The target is the bacterial nucleoside diphosphate kinase regulator.

Target sequence: MIKRKIYITEKDKVKLRNLFGKTLGMSNNDLKSMKELLEEIERAEVMTDENIDETVITMNSTFVVEDINTHKEYDYTIVYPEFADSSKNKISILAPVGTALLGYKVGDIVEWSVPAGKRKFRIKEMLYQPEAAVKSLNKVK

Starting minibinder: MNLDPYYERAIELIDRMEDLEDRLAAAGGKSPELKRQLRETRDEIMALIRAFQRDLPKEQARQAREKKGNNQ

A model of the two together, with the target as the first chain:
Amino acid sequence: MIKRKIYITEKDKVKLRNLFGKTLGMSNNDLKSMKELLEEIERAEVMTDENIDETVITMNSTFVVEDINTHKEYDYTIVYPEFADSSKNKISILAPVGTALLGYKVGDIVEWSVPAGKRKFRIKEMLYQPEAAVKSLNKVK
Amino acid sequence: MNLDPYYERAIELIDRMEDLEDRLAAAGGKSPELKRQLRETRDEIMALIRAFQRDLPKEQARQAREKKGNNQ
């Protein structure tokens, strides 16, 4: 499958690479997720916080996805593993859905594997991107 | 210290692990040789992670000293 170009900030790339040291003793499936994450961040175009497009899913972004088949919408926040909380829709970057979504933009269609097959979501809307929020606060003119 | 070789090697080893799992499944799960290679590959992955864990604090300590370079 040909994968679309993705984008990542310099700070997120460093932090995500360091997660590699936290995979000791993990299952083979978790190691596969880590490999996919490493491959994504190594192929990603690296941007500064100033230059990253405000519709890109970055770490700690909150956004809306739509299931292609049902049209049901879900709000997610992508977080580092220690902050995961399914009751608040905070999904770990190491979960399959988190790994699949990082670095894509509003309008992209993304799929990942679940036990029942593959699910496809369209990234519908960015609700909060930390990088964009900081830039809005710094605009004085 | 450059940590990129750890990431490159990890991708290689995990790819090998996936290939061995697929080949073992194709063999009905009954190949002692594929099972041995899978165990060895997983052991190599764990050894790589331990080496990364050993080297990461050294890199972090070096970066911290650079941030304090204007102090004493």

All the structures and effects below come from a computational model, so they are plausible predictions that no experiment has checked.

The first mutant pairs E21D with Q53G and is predicted to bind much worse than the starting design. In helix 1, the binder's Glu21 hydrogen-bonds to target Asn28 and forms a salt bridge with Lys32. In helix 2, its Gln53 hydrogen-bonds to the backbone of target Gly21. Aspartate has less reach and glycine has no side chain, so either could explain why the model finds no reliable placement.

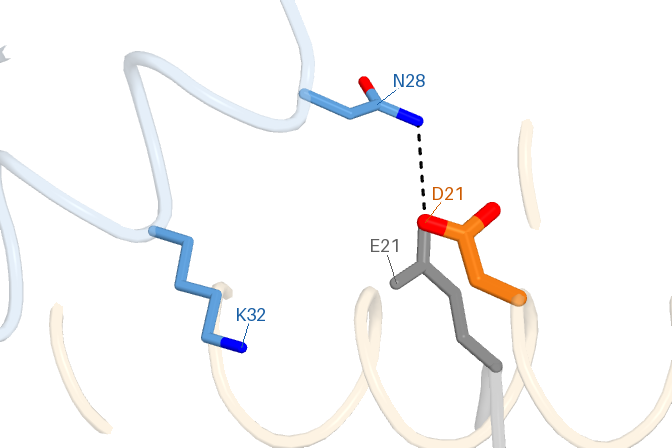
E21D beside target Asn28 and Lys32, with the old side chain in gray, the new one in orange and target residues in blue. Dashes in these pictures mark polar contacts in a single prediction; some don't hold up in repeat predictions, and the text doesn't count them.

With D15W and R42Y, the predicted effect is strongly negative. The binder's Asp15 pairs with target Lys35, while its Arg42 hydrogen-bonds to Asn28 and the Met26 backbone. Aromatic rings are unlikely to reproduce these polar links, and no convincing complex emerges.

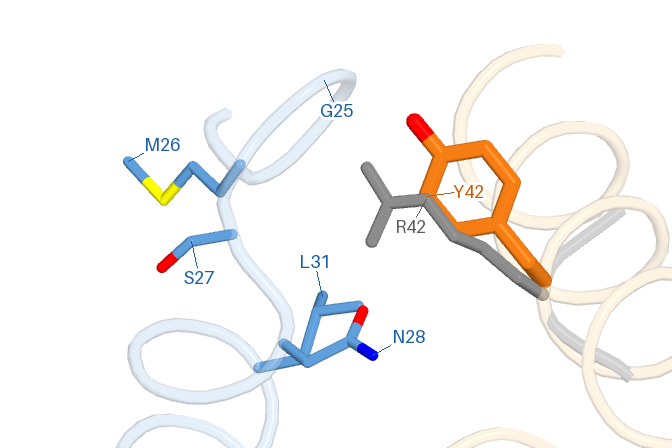
R42Y overlaid on the earlier pose, near target Met26, Asn28 and Leu31.

Combining I11L and Q53K is predicted to diminish binding. Leu11 touches the same target residues as isoleucine (Lys35, Leu38 and Glu39), but Lys53 meets target Gly21 without the hydrogen bond. Elsewhere, the binder's Tyr7 loses target Phe20, and new contacts by binder Asp15 and Phe52 apparently don't compensate.

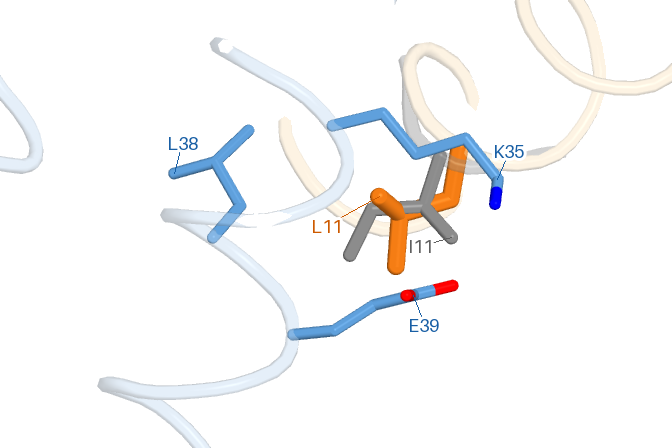
I11L with target Lys35, Leu38 and Glu39.

A10Y, in helix 1, is predicted to boost binding. Alanine reaches only target Phe20, whereas tyrosine also lies against Leu31, Met34, Lys35 and Leu38 and hydrogen-bonds to the Leu31 backbone. The ring seems to fill a largely hydrophobic space that alanine leaves open, outweighing the neighboring Ile11's lost contacts with target Leu38 and Glu39. This mutant becomes the incumbent, the design to beat and build on.

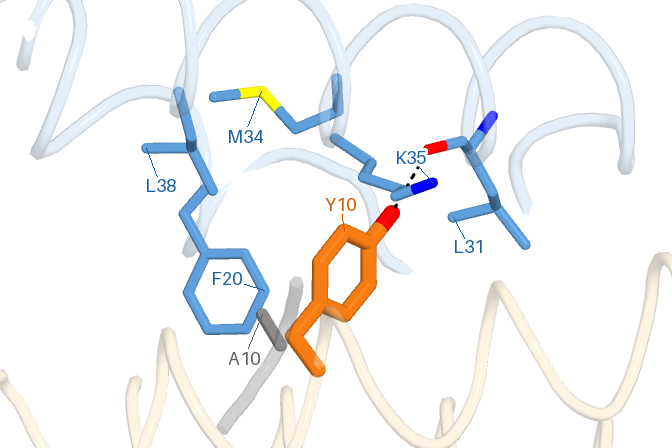
A10Y among target Phe20, Leu31, Met34, Lys35 and Leu38.

E21R together with R42I is predicted to be very damaging. Arginine at 21 would face target Lys32 with a like charge, and isoleucine at 42 cannot hydrogen-bond to target Met26 or Asn28. The model cannot settle on a pose, and either mutation could be responsible.

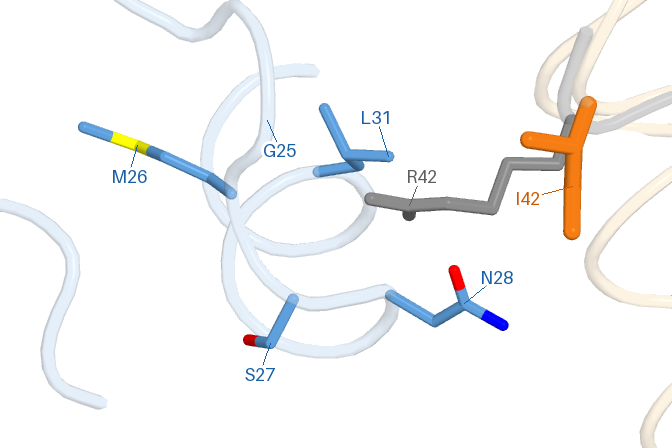
R42I superimposed on the earlier pose, near target Met26, Asn28 and Leu31.

The mutant carrying I11Q and I49N is predicted to bind far worse. In the incumbent, Ile11 rests on target Lys35, and Ile49 nestles among Phe20, Gly21, Thr23 and Leu24. Polar amides probably suit this packing poorly, though the lack of a dependable complex leaves the details unknown.

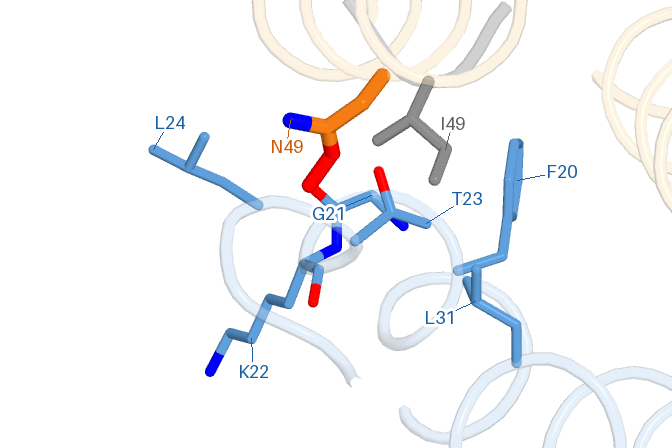
I49N with target Phe20, Gly21, Thr23 and Leu24.

For L48M, in helix 2, the predicted effect is large and negative. Methionine touches target Phe20 just as leucine does, and the binder's Ile11 even regains Glu39, so the contacts don't explain the drop.

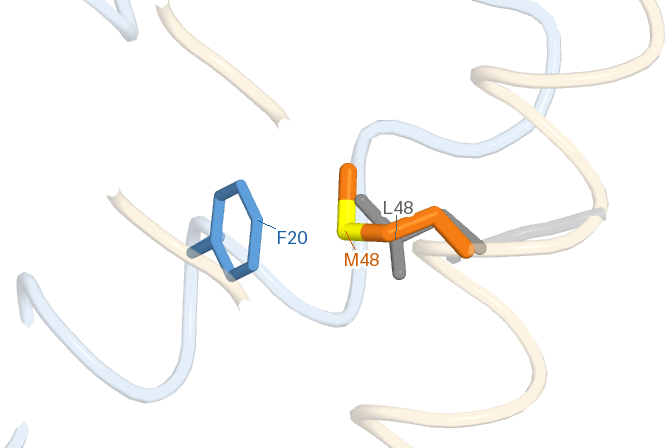
L48M next to target Phe20.

I11Y with E18M is predicted to be advantageous. Tyr11 extends beyond target Lys35 to Leu38 and Glu39, while Met18 stays against Lys32 but gives up glutamate's salt bridge to Lys35. Both new side chains can cover the hydrocarbon stems of charged residues, which may be the benefit, although their shares can't be separated. Both join Tyr10 in the new incumbent.

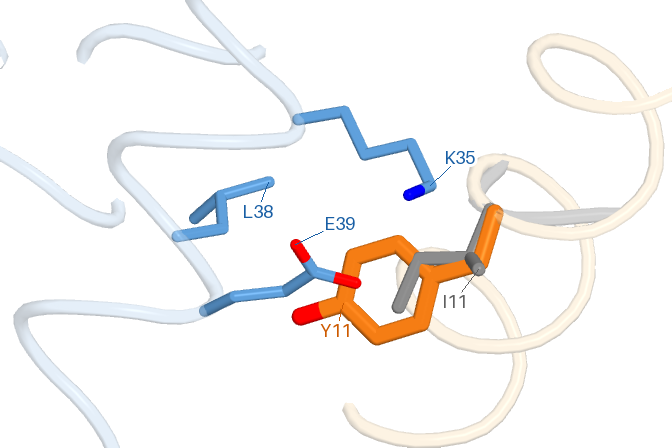
I11Y against target Lys35, Leu38 and Glu39.

On its own, R42F is predicted to diminish binding sharply. Phenylalanine has no side-chain donor to replace arginine's hydrogen bonds to target Asn28 and the Met26 backbone, and no trustworthy pose remains. That loss may also account for the mutants with tyrosine or isoleucine here.

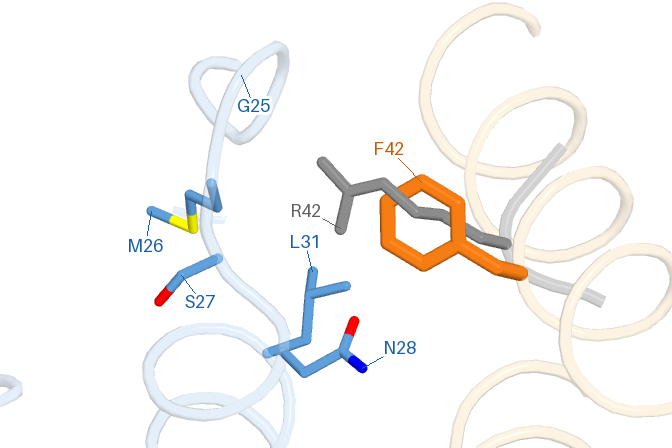
R42F near target Met26, Asn28 and Leu31.

The D15E mutant is predicted to bind worse. Glu15 still touches target Lys35, but the salt bridge made by aspartate is gone. The charge is unchanged, so the extra methylene presumably puts the carboxylate in the wrong place.

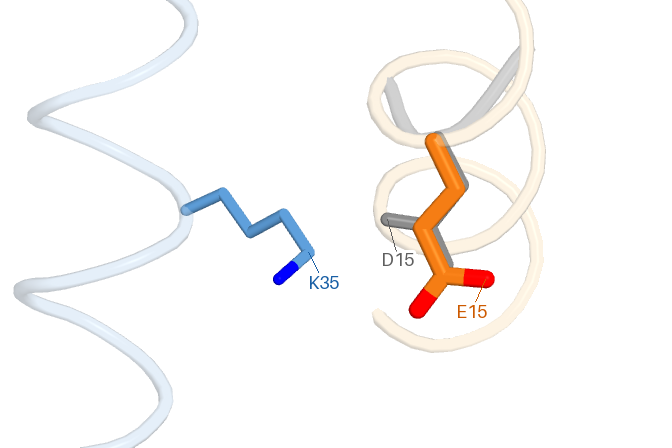
D15E beside target Lys35.

Pairing I45V with I49E has a strongly negative predicted effect. Valine offers target Leu31 less surface than Ile45 does, and glutamate brings a charge to the mostly nonpolar patch around target Phe20 and Leu24. With no reliable complex, the blame is uncertain, but both mutants that make position 49 polar fare badly.

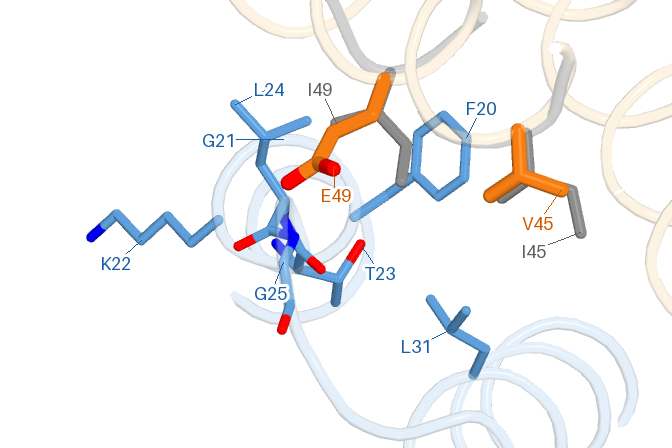
I49E and I45V overlaid on the earlier pose, near target Phe20, Leu24 and Leu31.

Q53R is predicted to be tolerated, with binding about unchanged. Arginine loses the hydrogen bond to target Gly21 but stays in touch with it and also reaches Leu24, perhaps an even trade. The incumbent keeps Gln53.

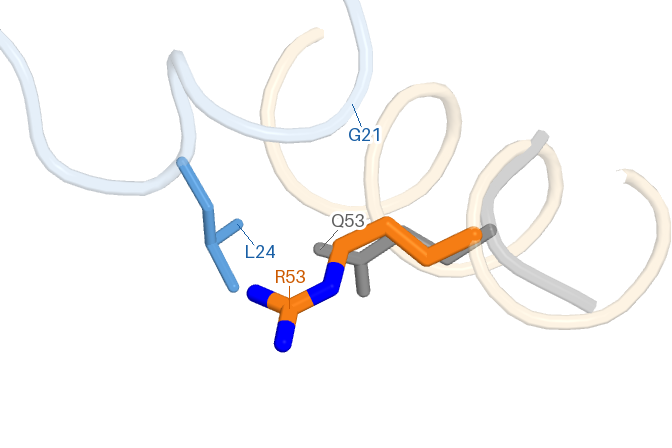
Q53R with target Gly21 and Leu24.

E21L is predicted to be severely damaging. Leucine can neither hydrogen-bond to target Asn28 nor pair with Lys32, and the model finds no credible placement. Since aspartate and arginine also appear in much poorer mutants, this position probably needs both glutamate's charge and its length.

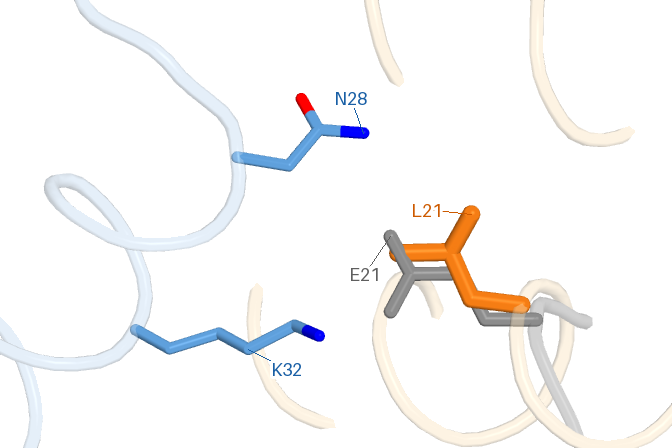
E21L superimposed on the earlier pose, beside target Asn28 and Lys32.

Together, Y10F and I45L are predicted to diminish binding greatly. Phe10 keeps the ring's packing but lacks the hydroxyl that bonds to the target's Leu31 backbone, and Leu45 only grazes Leu31. Both conservative swaps loosen the hold on the same target residue, and either or both may matter.

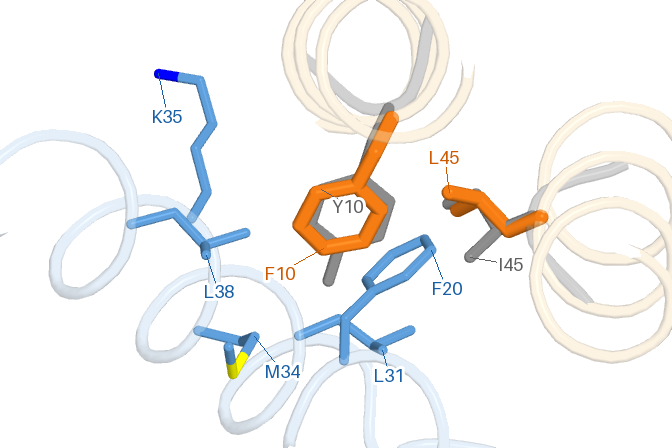
Y10F and I45L with target Phe20, Leu31, Met34, Lys35 and Leu38.

The mutant with Y7E and Y10I is predicted to bind much worse. In the incumbent, Tyr7 lies against target Arg17, Phe20 and Leu38 and hydrogen-bonds to the Arg17 backbone. Replacing both it and Tyr10 takes the rings off adjoining hydrophobic surfaces, which may be why no convincing pose is found.

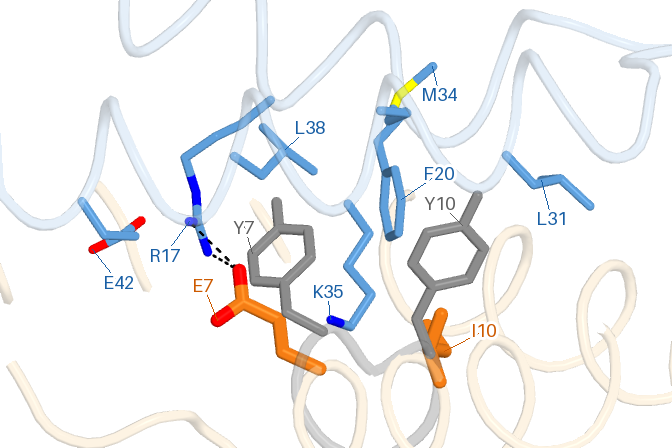
Y10I and Y7E near target Arg17, Phe20, Leu31 and Leu38.

For Y7F plus P57R, the predicted effect is positive. Phe7 keeps the packing on target Arg17, Phe20 and Leu38 without the hydrogen bond, suggesting that the ring is what counts here, and the binder's Leu3 now touches Arg17. Neither proline nor arginine at 57 makes a lasting target contact, so any help from there is probably indirect, perhaps through a steadier helix 2. The source of the gain is unresolved, and both mutations pass into the incumbent.

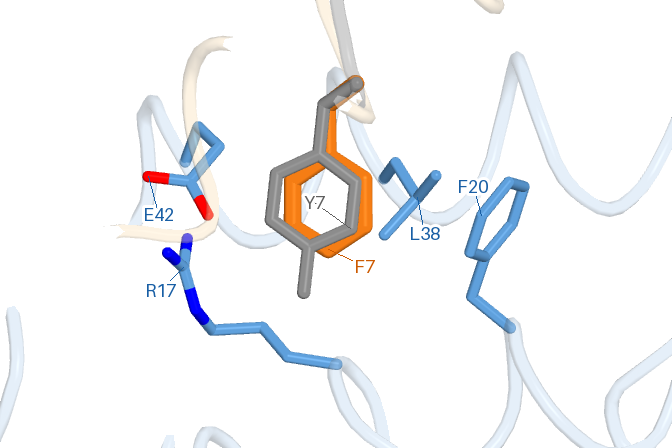
Y7F with target Arg17, Phe20, Leu38 and Glu42.

L3R with F52L is predicted to be highly damaging. Arginine at 3 would put a positive charge beside target Arg17, and leucine at 52 removes a ring that covers target Phe20 and Gly21. Either could leave the model without a dependable complex.

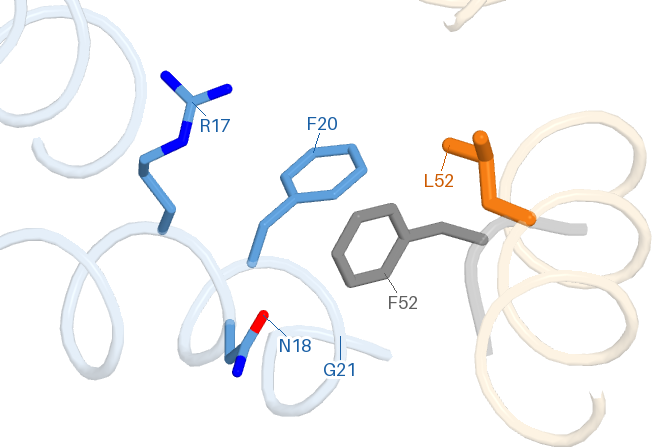
F52L overlaid on the earlier pose, near target Arg17, Phe20 and Gly21.

Y10A and M18E, which restore two starting residues, are predicted to diminish binding. Ala10 retains only target Phe20, and Glu18 touches Lys32 without recovering its salt bridge to Lys35. The binder's Met17 picks up target Leu31, while its Leu3 loses Arg17. Given the earlier result for A10Y alone, the missing tyrosine is a likely contributor.

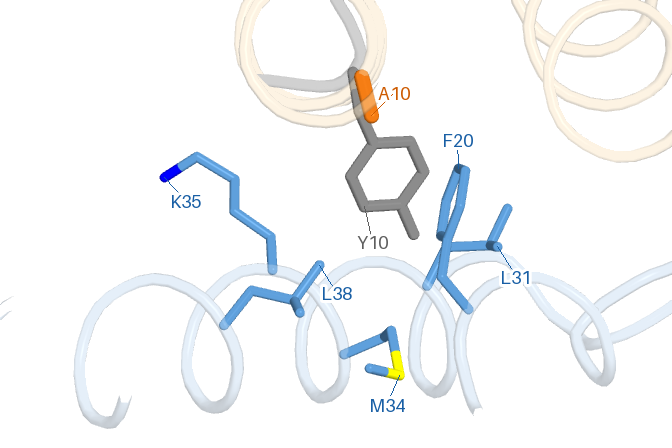
Y10A among target Phe20, Leu31, Met34, Lys35 and Leu38.

With Y11N and R42F, predicted binding is far worse. Asparagine is probably too small to span target Lys35, Leu38 and Glu39, and phenylalanine again removes the hydrogen bonds to Met26 and Asn28. No reliable pose results, but R42F does that alone, so this says little about position 11.

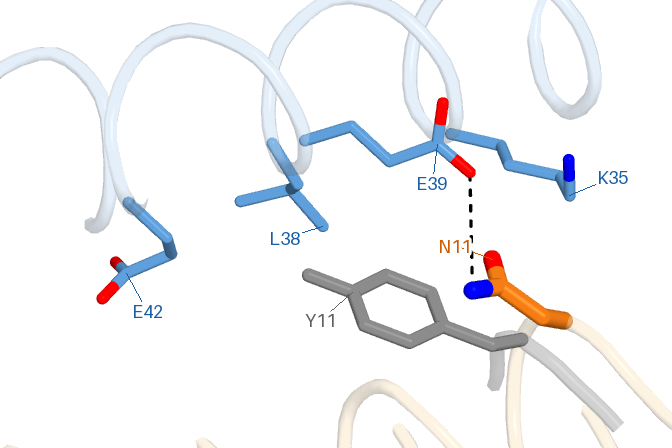
Y11N near target Lys35, Leu38, Glu39 and Glu42.

The best design overall carries Y7F, A10Y, I11Y, E18M and P57R. It is predicted to bind far better than the start, with a confidently modelled interface.

Final sequence: MNLDPYFERYYELIDRMMDLEDRLAAAGGKSPELKRQLRETRDEIMALIRAFQRDLRKEQARQAREKKGNNQ

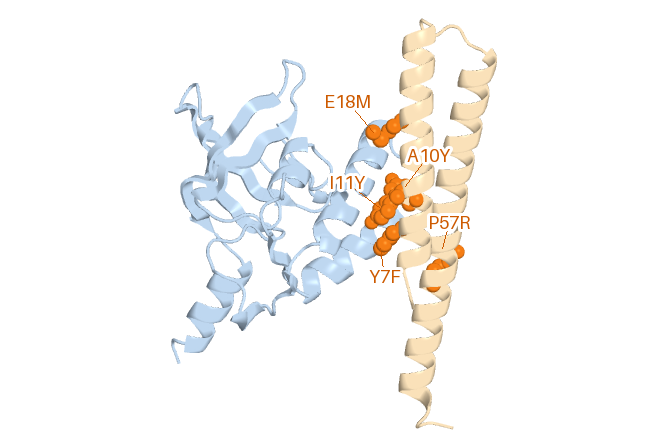
The final complex, with the target in pale blue, the binder in pale orange and the side chains that differ from the start as orange spheres.

For this target, the predictions favor aromatic side chains on helix 1, covering the surface around target Phe20, Leu31 and Leu38. The clearest gain is tyrosine at binder position 10, which combines broad packing with a backbone hydrogen bond. Phe7, Tyr11 and Met18 also suit this face, though each arrives with a partner mutation. On helix 2, the favored residues are hydrophobic: Ile45 against target Leu31, and Leu48, Ile49 and Phe52 around target Phe20. Shape seems to matter too, since even methionine at 48 is costly.

The predictions also favor keeping the binder's polar anchors: Glu21 for target Asn28 and Lys32, Arg42 for Asn28 and the Met26 backbone, and Asp15 for Lys35. Position 53 is more forgiving, accepting glutamine or arginine. They argue against hydrophobic replacements at 21 or 42 and a longer acid at 15. Less certainly, because the evidence comes from paired mutations, they disfavor polar residues at 49 and removing the rings at 7, 10 or 52.